Mutating a minibinder against a bacterial sulfate-activating enzyme

The target was the bifunctional sulfate adenylyltransferase subunit 1/adenylylsulfate kinase protein from Rhodanobacteraceae, possibly a single domain of it. Its site spanned helices and loops, mixing prolines and aromatic residues with arginines and histidines.

Target sequence: MHDHTREHAPRWILRPRQQRWLERLLDNELAPLHGFLGRADYDSVLAAMHLADGTPWPFPVTLDVDEAFAATLDAGARIALCSPHGEPLARLDLSDIYYPDHLREVRLLYGHMDRRHPAIVQLLRHTGAVYLGGRVHDWRGVAVPRRPLDDAVGMVSSSHDLWGGNGSLHAIEPVGACVSHLLH

Starting binder, 65 residues with three helices: MSEEELEALRARKVAALIAYAKPKGKPLEELLEEFEYQIDIQDDDGAGEFYALADILRAYLESQQ

Predicted structure:
Amino acid sequence: MHDHTREHAPRWILRPRQQRWLERLLDNELAPLHGFLGRADYDSVLAAMHLADGTPWPFPVTLDVDEAFAATLDAGARIALCSPHGEPLARLDLSDIYYPDHLREVRLLYGHMDRRHPAIVQLLRHTGAVYLGGRVHDWRGVAVPRRPLDDAVGMVSSSHDLWGGNGSLHAIEPVGACVSHLLH
Amino acid sequence: MSEEELEALRARKVAALIAYAKPKGKPLEELLEEFEYQIDIQDDDGAGEFYALADILRAYLESQQ
């Protein structure tokens, strides 16, 4: 039921591949990339192996979803990216929604369309039709009763210091800067 | 895509992998091992980007021997 005061962020349950990419992003292992690729970066990485700004970049770091989920999203949505158990791991600040050409993706990733390659079969059969681009932010840094050490190994890296280690964002709230920034 | 265009694409991918690894101080052999690890831990979800990059990087490293 729609209640403006209790409306919750859209929630996407991550598949293992998606969660692994998310963890690398949150651990800052993919600097300077801080989120899933939007269309311009995606097209550039596939065709030219650099981000749209020219930064050399080999990985098509993408988040695929089904059309039904994508249809629920508004421009600028903030999406909860959740573990298989439904626990929020990150917030995606949506900046782009696009339909990839999966056949072109295979051709550009592999340089061929060899149907014997298991990864090509996987991509063509299991990848959702819609990609979401946007920055990701650690969801679990502050308010989660369980220690981040147990559930978010990649989230305890020095990259968390950009959010909480500077002191000024030592918000009483979980990544309180998140909530405060959104409201103000 | 022509054979020439495909070879150019592969060369650009190698250059990008080198450019990616260099500021991290990571030998390309270690990067390849990391890709192979990522492929190995996949179940049914697939790791297509790692397969593709590993194939290209492996071929490059063999060509340097």
């Amino acid at each position: 039921m729609h209640d403006h005061t209790r409306e919750h962020a859209p929630r996407w349950i991550l598949r293992p591949r998606q969660q692994r990419w998310l963890e690398r992003l949150l651990d800052n292992e993919l600097a300077p990339l801080h989120g899933f690729l939007g269309r311009a970066d995606y097209d550039s990485v596939l065709a030219a192996m650099h981000l749209a700004d020219g930064t050399p970049w080999p990985f098509p770091v993408t988040l695929d979803v089904d059309e039904a989920f994508a249809a629920t999203l508004d421009a600028g949505a903030r999406i909860a990216l959740c573990s298989p158990h439904g626990e929020p791991l990150a917030r995606l600040d949506l900046s782009d929604i696009y339909y990839p050409d999966h056949l072109r993706e295979v051709r550009l990733l592999y340089g061929h369309m060899d149907r014997r390659h298991p990864a090509i079969v996987q991509l063509l059969r299991h990848t959702g039709a819609v990609y979401l681009g946007g920055r990701v932010h650690d969801w679990r840094g502050v308010a989660v009763p369980r220690r981040p050490l147990d559930d978010a190994v990649g989230m305890v890296s020095s990259s968390h210091d950009l959010w909480g280690g500077n002191g000024s964002l030592h918000a009483i709230e979980p990544v309180g800067a998140c909530v405060s920034h959104l409201l103000h | 895509m022509s054979e020439e265009e495909l070879e150019a694409l592969r060369a650009r991918k190698v250059a990008a992998l080198i450019a990616y690894a260099k500021p991290k101080g990571k030998p390309l052999e270690e990067l390849l091992e990391e890709f192979e690890y990522q492929i190995d831990i996949q179940d049914d979800d697939g790791a297509g980007e790692f397969y593709a990059l590993a194939d290209i990087l492996r071929a490059y490293l063999e060509s340097q021997q």

All structures and binding outcomes here were computed, not measured. Each round mutated the current lead, meaning the best binder so far.

Round 1 tried Lys13→Ser/Leu17→Tyr/Tyr51→Phe. Lys13 had touched target Met49 and hydrogen-bonded to the target backbone at Leu108 and Leu109, while Leu17 met target Pro58 and Tyr51 met target His117. Computed binding went down sharply. No reliable pose emerged, so the loss of the lysine's bonds was only one possible cause.

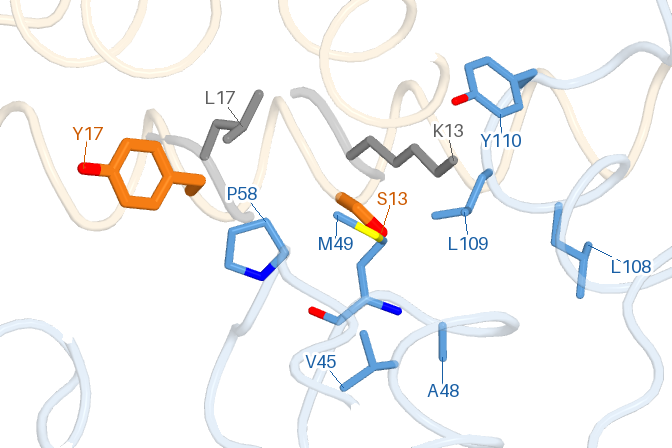
Lys13→Ser/Leu17→Tyr overlaid on the earlier pose near target Met49, Pro58 and Leu109, with old side chains gray, new ones orange and target residues blue. Throughout, dashed lines are the polar contacts of just the one model drawn; the discussion ignores those that don't recur across predictions.

Round 2 made Gln38→Glu, replacing a hydrogen-bond partner of target Arg24. The modelled interface held level, and the mutation was dropped. Glutamate formed salt bridges with target Arg20 and Arg24, but hydrogen bonds to target Leu109 and Gln122 disappeared elsewhere, perhaps cancelling the benefit.

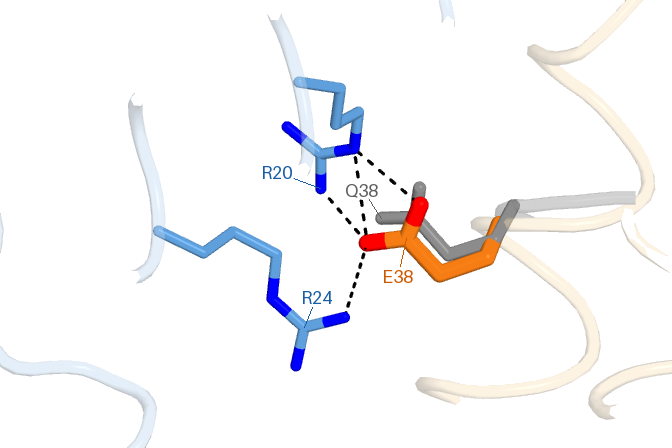
Gln38→Glu beside target Arg20 and Arg24.

Round 3 combined Leu9→Phe/Tyr20→Leu/Glu49→Asn. Leu9 had rested against target Leu108, and Tyr20 against target Trp57, Pro58 and Phe59. Glu49 had salt-bridged target Arg17 and hydrogen-bonded to target Trp21. The modelled interface deteriorated severely. Without a trustworthy pose, the damage could not be traced to any one mutation.

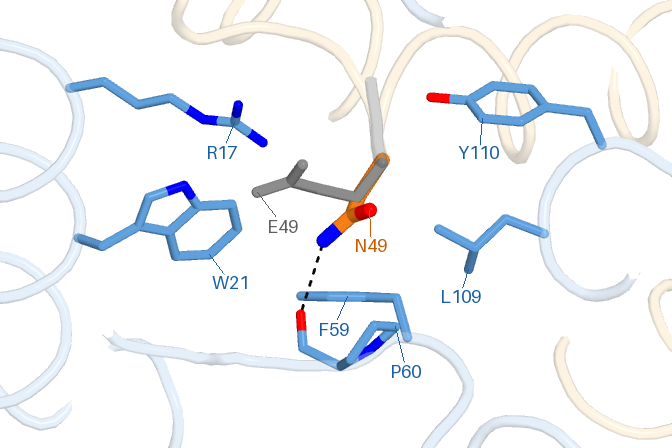
Glu49→Asn near target Arg17, Trp21 and Phe59.

Round 4 tested Ile41→Gln/Glu49→Tyr/Ile56→Tyr. Ile41 had grazed target Arg20, Glu49 engaged target Arg17 and Trp21, and Ile56 had no lasting partner. Computed binding hardly moved. In a shifted pose, binder Tyr49 lay among target Pro60, Leu109 and Leu123 and hydrogen-bonded to target Glu105. Binder Gln41 and Tyr56 made hydrogen bonds to target Arg20 and Leu109, respectively. These gains may only have offset the glutamate's lost interactions.

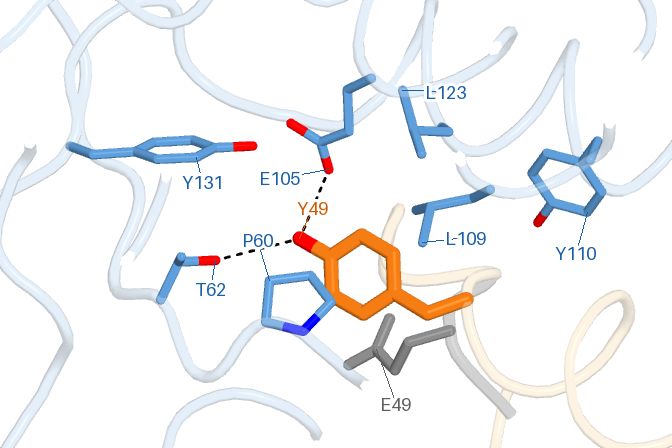
Glu49→Tyr among target Pro60, Glu105, Leu109 and Leu123.

Round 5 brought Ile18→Val/Glu29→Arg/Gln42→Asn. Of these, only Gln42 had a persistent contact, a hydrogen bond to target Arg20. Computed binding stayed about the same, leaving the starting binder as the current lead. The pose moved, but the shorter amide kept that bond and the other mutated positions remained unengaged.

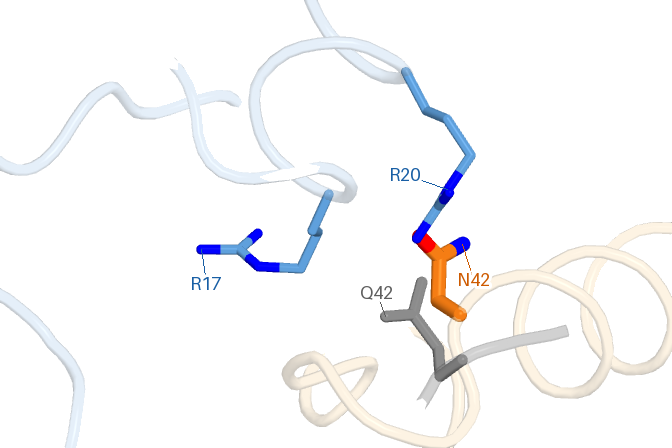
Gln42→Asn near target Arg17 and Arg20.

Round 6 introduced Pro23→Tyr in the first helix, where proline had made no regular contact. Computed binding went up greatly, and this variant became the current lead. The pose shifted, with the tyrosine lying against target Pro32, Thr55 and Pro56. Aromatic rings stack well on prolines, which probably explained the gain despite hydrogen bonds lost elsewhere. Removing a helical proline may also have helped.

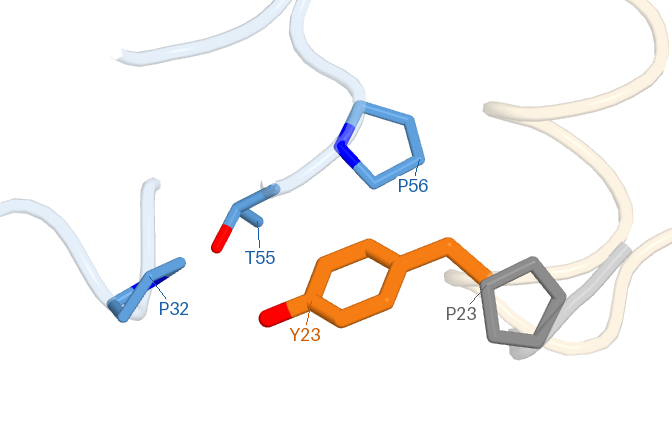
Pro23→Tyr by target Pro32, Thr55 and Pro56, with the old binder overlaid on the new pose.

Round 7 made Tyr20→Val in the same helix, where the ring had covered target Pro56, Trp57 and Pro58. The modelled interface deteriorated badly. Valine still reached both prolines but missed the tryptophan, and the binder moved. This stretch of target seemed to need a broader, longer side chain.

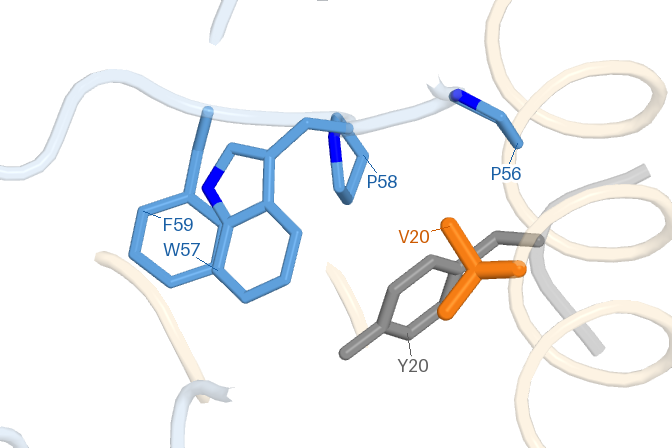
Tyr20→Val against target Pro56, Trp57, Pro58 and Phe59.

Round 8 changed the third helix with Glu49→Leu/Leu53→Phe/Asp55→Ile. Glu49 had paired with target Arg17 while touching target Trp21 and Phe59. Leu53 had met target Pro58 and Phe59, and Asp55 only brushed target His112. The modelled interface improved, and all three mutations entered the current lead. Binder Leu49 nestled among target Trp21, Pro60 and Leu109, binder Phe53 kept its predecessor's partners, and binder Ile55 reached target His112 and Met113. Replacing charges with hydrophobic side chains plausibly suited these largely nonpolar surroundings, though no mutation was isolated.

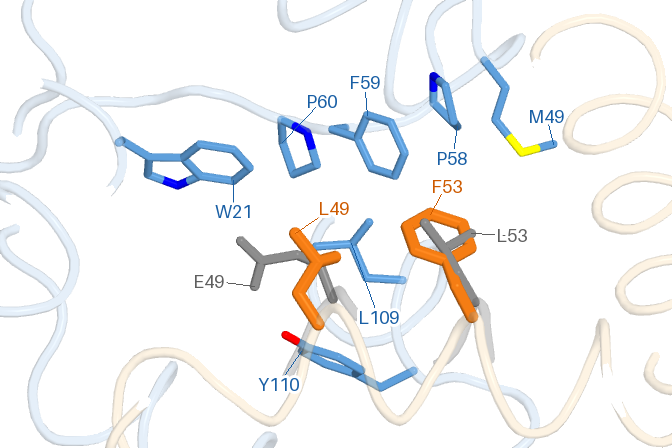
Glu49→Leu/Leu53→Phe among target Trp21, Pro58, Phe59, Pro60 and Leu109.

Round 9 tried Phe53→Tyr, adding a hydroxyl to the ring beside target Pro58 and Phe59. Computed binding was essentially unchanged, so phenylalanine stayed. Tyrosine touched target Met49 and hydrogen-bonded to the backbone of target Pro58, perhaps just repaying the cost of taking its hydroxyl out of water.

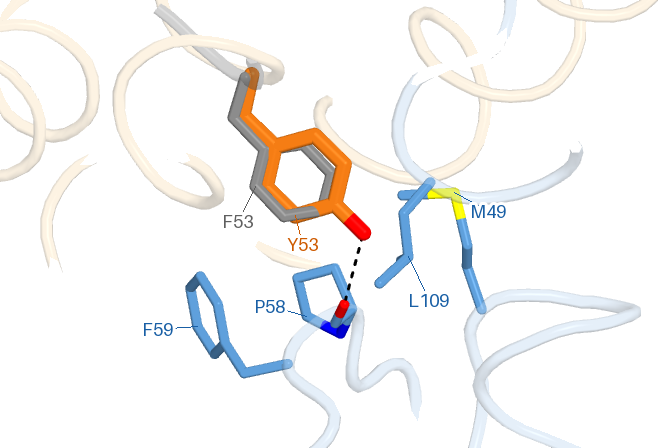
Phe53→Tyr near target Met49, Pro58 and Phe59.

Round 10 applied Arg10→Leu/Asp45→Glu/Ala52→Leu. Arg10 had skimmed target His112. Asp45, in a loop, had salt-bridged target Arg15 and Arg17 and hydrogen-bonded to target Gln122. Ala52 had touched target Tyr110, its backbone bonding to target His112. Computed binding went down. Binder Glu45 kept only the bridge to target Arg15 among those polar links, binder Leu52 lacked the backbone bond, and binder Leu10 found no partner. Either longer side chain, at 45 or 52, could have disturbed a close fit.

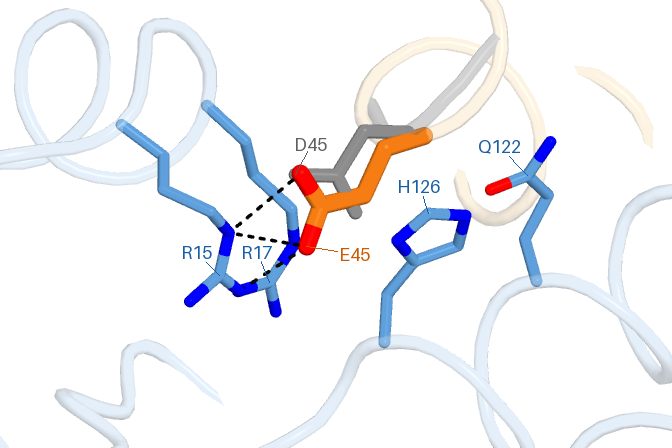
Asp45→Glu beside target Arg15, Arg17 and Gln122.

Round 11 tested Gln42→Ser/Asp44→Leu/Ile55→Met. Gln42 had leaned on target Arg20, Asp44 lightly met target Gln122, and Ile55 contacted target His112 and Met113. The modelled interface was no better or worse. Serine hydrogen-bonded to the arginine, leucine reached target Pro118, Ala119 and Gln122, and methionine kept isoleucine's partners. The positions looked tolerant, but none of the mutations was kept.

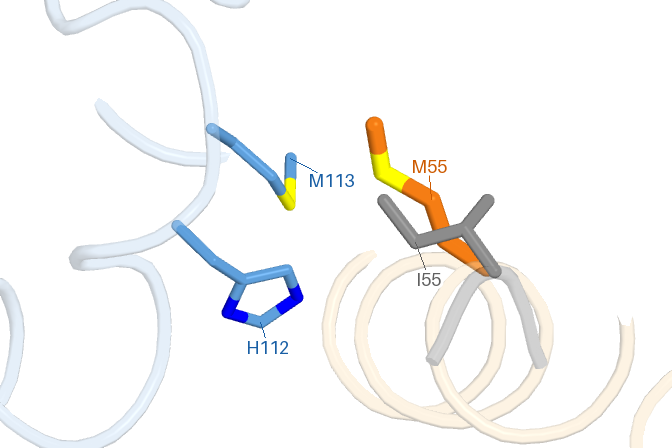
Ile55→Met against target His112 and Met113.

Round 12 made Arg12→Ser at a first-helix position in faint contact with target Met49. Computed binding held steady, and arginine remained. Serine's contact was equally faint, suggesting that this position contributed little.

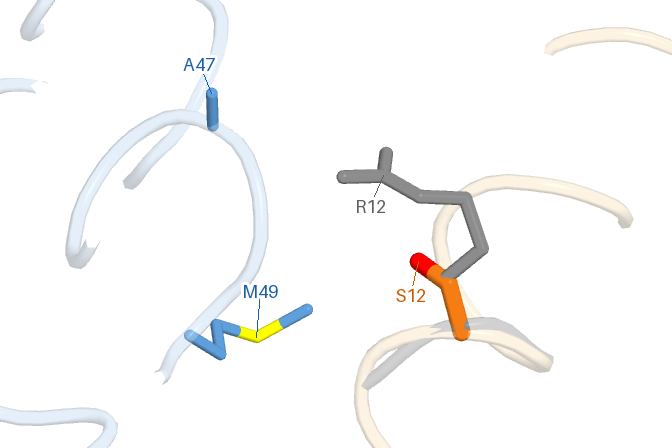
Arg12→Ser near target Ala47 and Met49.

Round 13 combined Gln42→Asp/Gly48→Tyr/Ala52→His. Gln42 had touched target Arg20, Gly48 grazed target Tyr110 and Ala119, and Ala52 engaged target Tyr110 and His112. The modelled interface deteriorated. Aspartate salt-bridged target Arg20 and Arg24, tyrosine met target Pro118 and Ala119, and histidine bonded to the backbone of target Leu109. However, the pose shifted and binder Asp45 lost its bridge to target Arg15. Added bulk in the third helix may have displaced the binder.

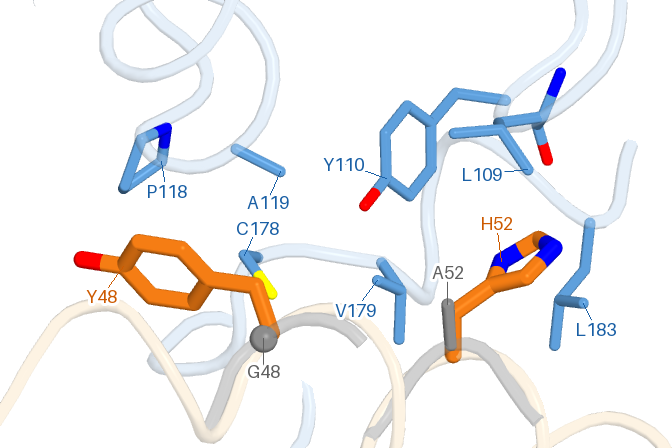
Gly48→Tyr/Ala52→His near target Leu109, Tyr110, Pro118 and Ala119, with the old binder overlaid on the new pose.

Round 14 tried Leu49→Tyr, where leucine had sat among target Trp21, Pro60 and Leu109. This time computed binding went down. Tyrosine hydrogen-bonded to target Trp21 and added target Phe59 and Tyr110 as neighbors, but no longer met target Leu109. The contacts did not clearly explain the drop, though leucine's shape may have fitted better.

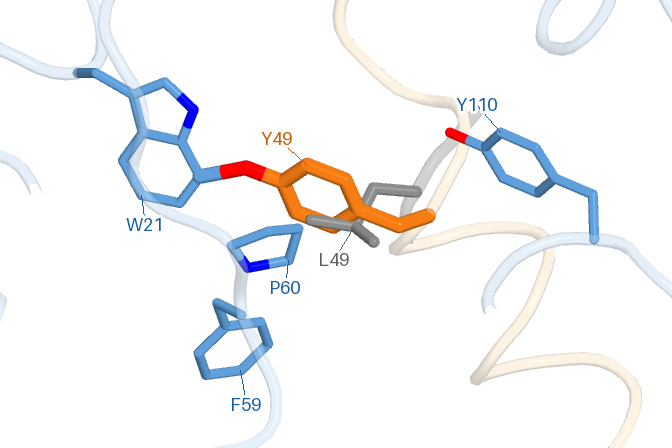
Leu49→Tyr among target Trp21, Phe59, Pro60 and Tyr110, with the old binder overlaid on the new pose.

Round 15 made Gln38→Ser in the second helix, where glutamine by then scarcely reached target Arg24. The modelled interface deteriorated. Serine hydrogen-bonded to that arginine and binder Asp44 paired with target Arg20, but binder Leu49 lost its backbone bond to target Tyr110. That loss may have outweighed the gains.

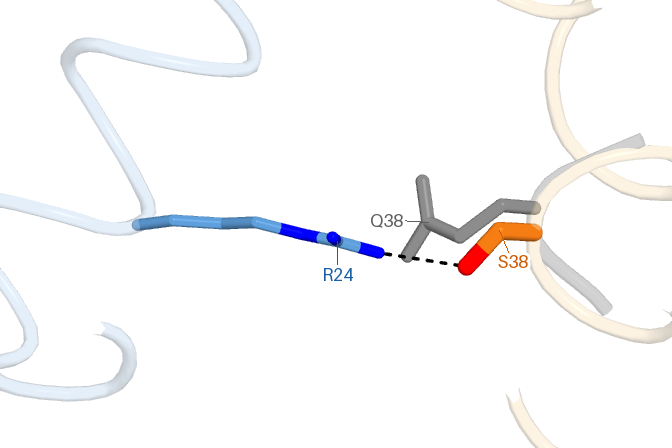
Gln38→Ser beside target Arg24.

The best design was the one from round 8, carrying Pro23→Tyr/Glu49→Leu/Leu53→Phe/Asp55→Ile. Its computed binding was far above that of the start, and its interface was predicted with confidence.

Final sequence: MSEEELEALRARKVAALIAYAKYKGKPLEELLEEFEYQIDIQDDDGAGLFYAFAIILRAYLESQQ

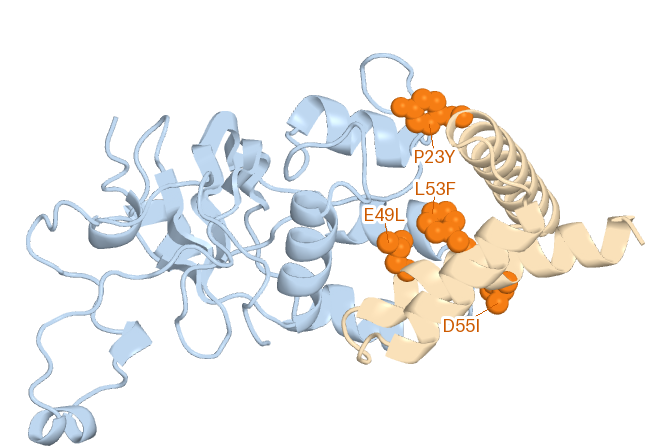
The final complex, with the target pale blue, the binder pale orange and side chains that differ from the start as orange spheres.

Against this target, the predictions most clearly favored tyrosines at binder positions 20 and 23, covering the target's proline-rich loop surface. They also favored, as a group, hydrophobic side chains at binder positions 49, 53 and 55: leucine by target Trp21, an aromatic ring by target Pro58, and isoleucine or methionine by target Met113. Binder Lys13, Asp45 and the small Gly48 and Ala52 looked worth preserving, although they were only changed in combinations. The predictions argued against shrinking binder Tyr20, replacing its Leu49 with tyrosine or its Gln38 with serine, and probably against bulk at position 52. Extra salt bridges to target Arg20 and Arg24 brought no computed gain.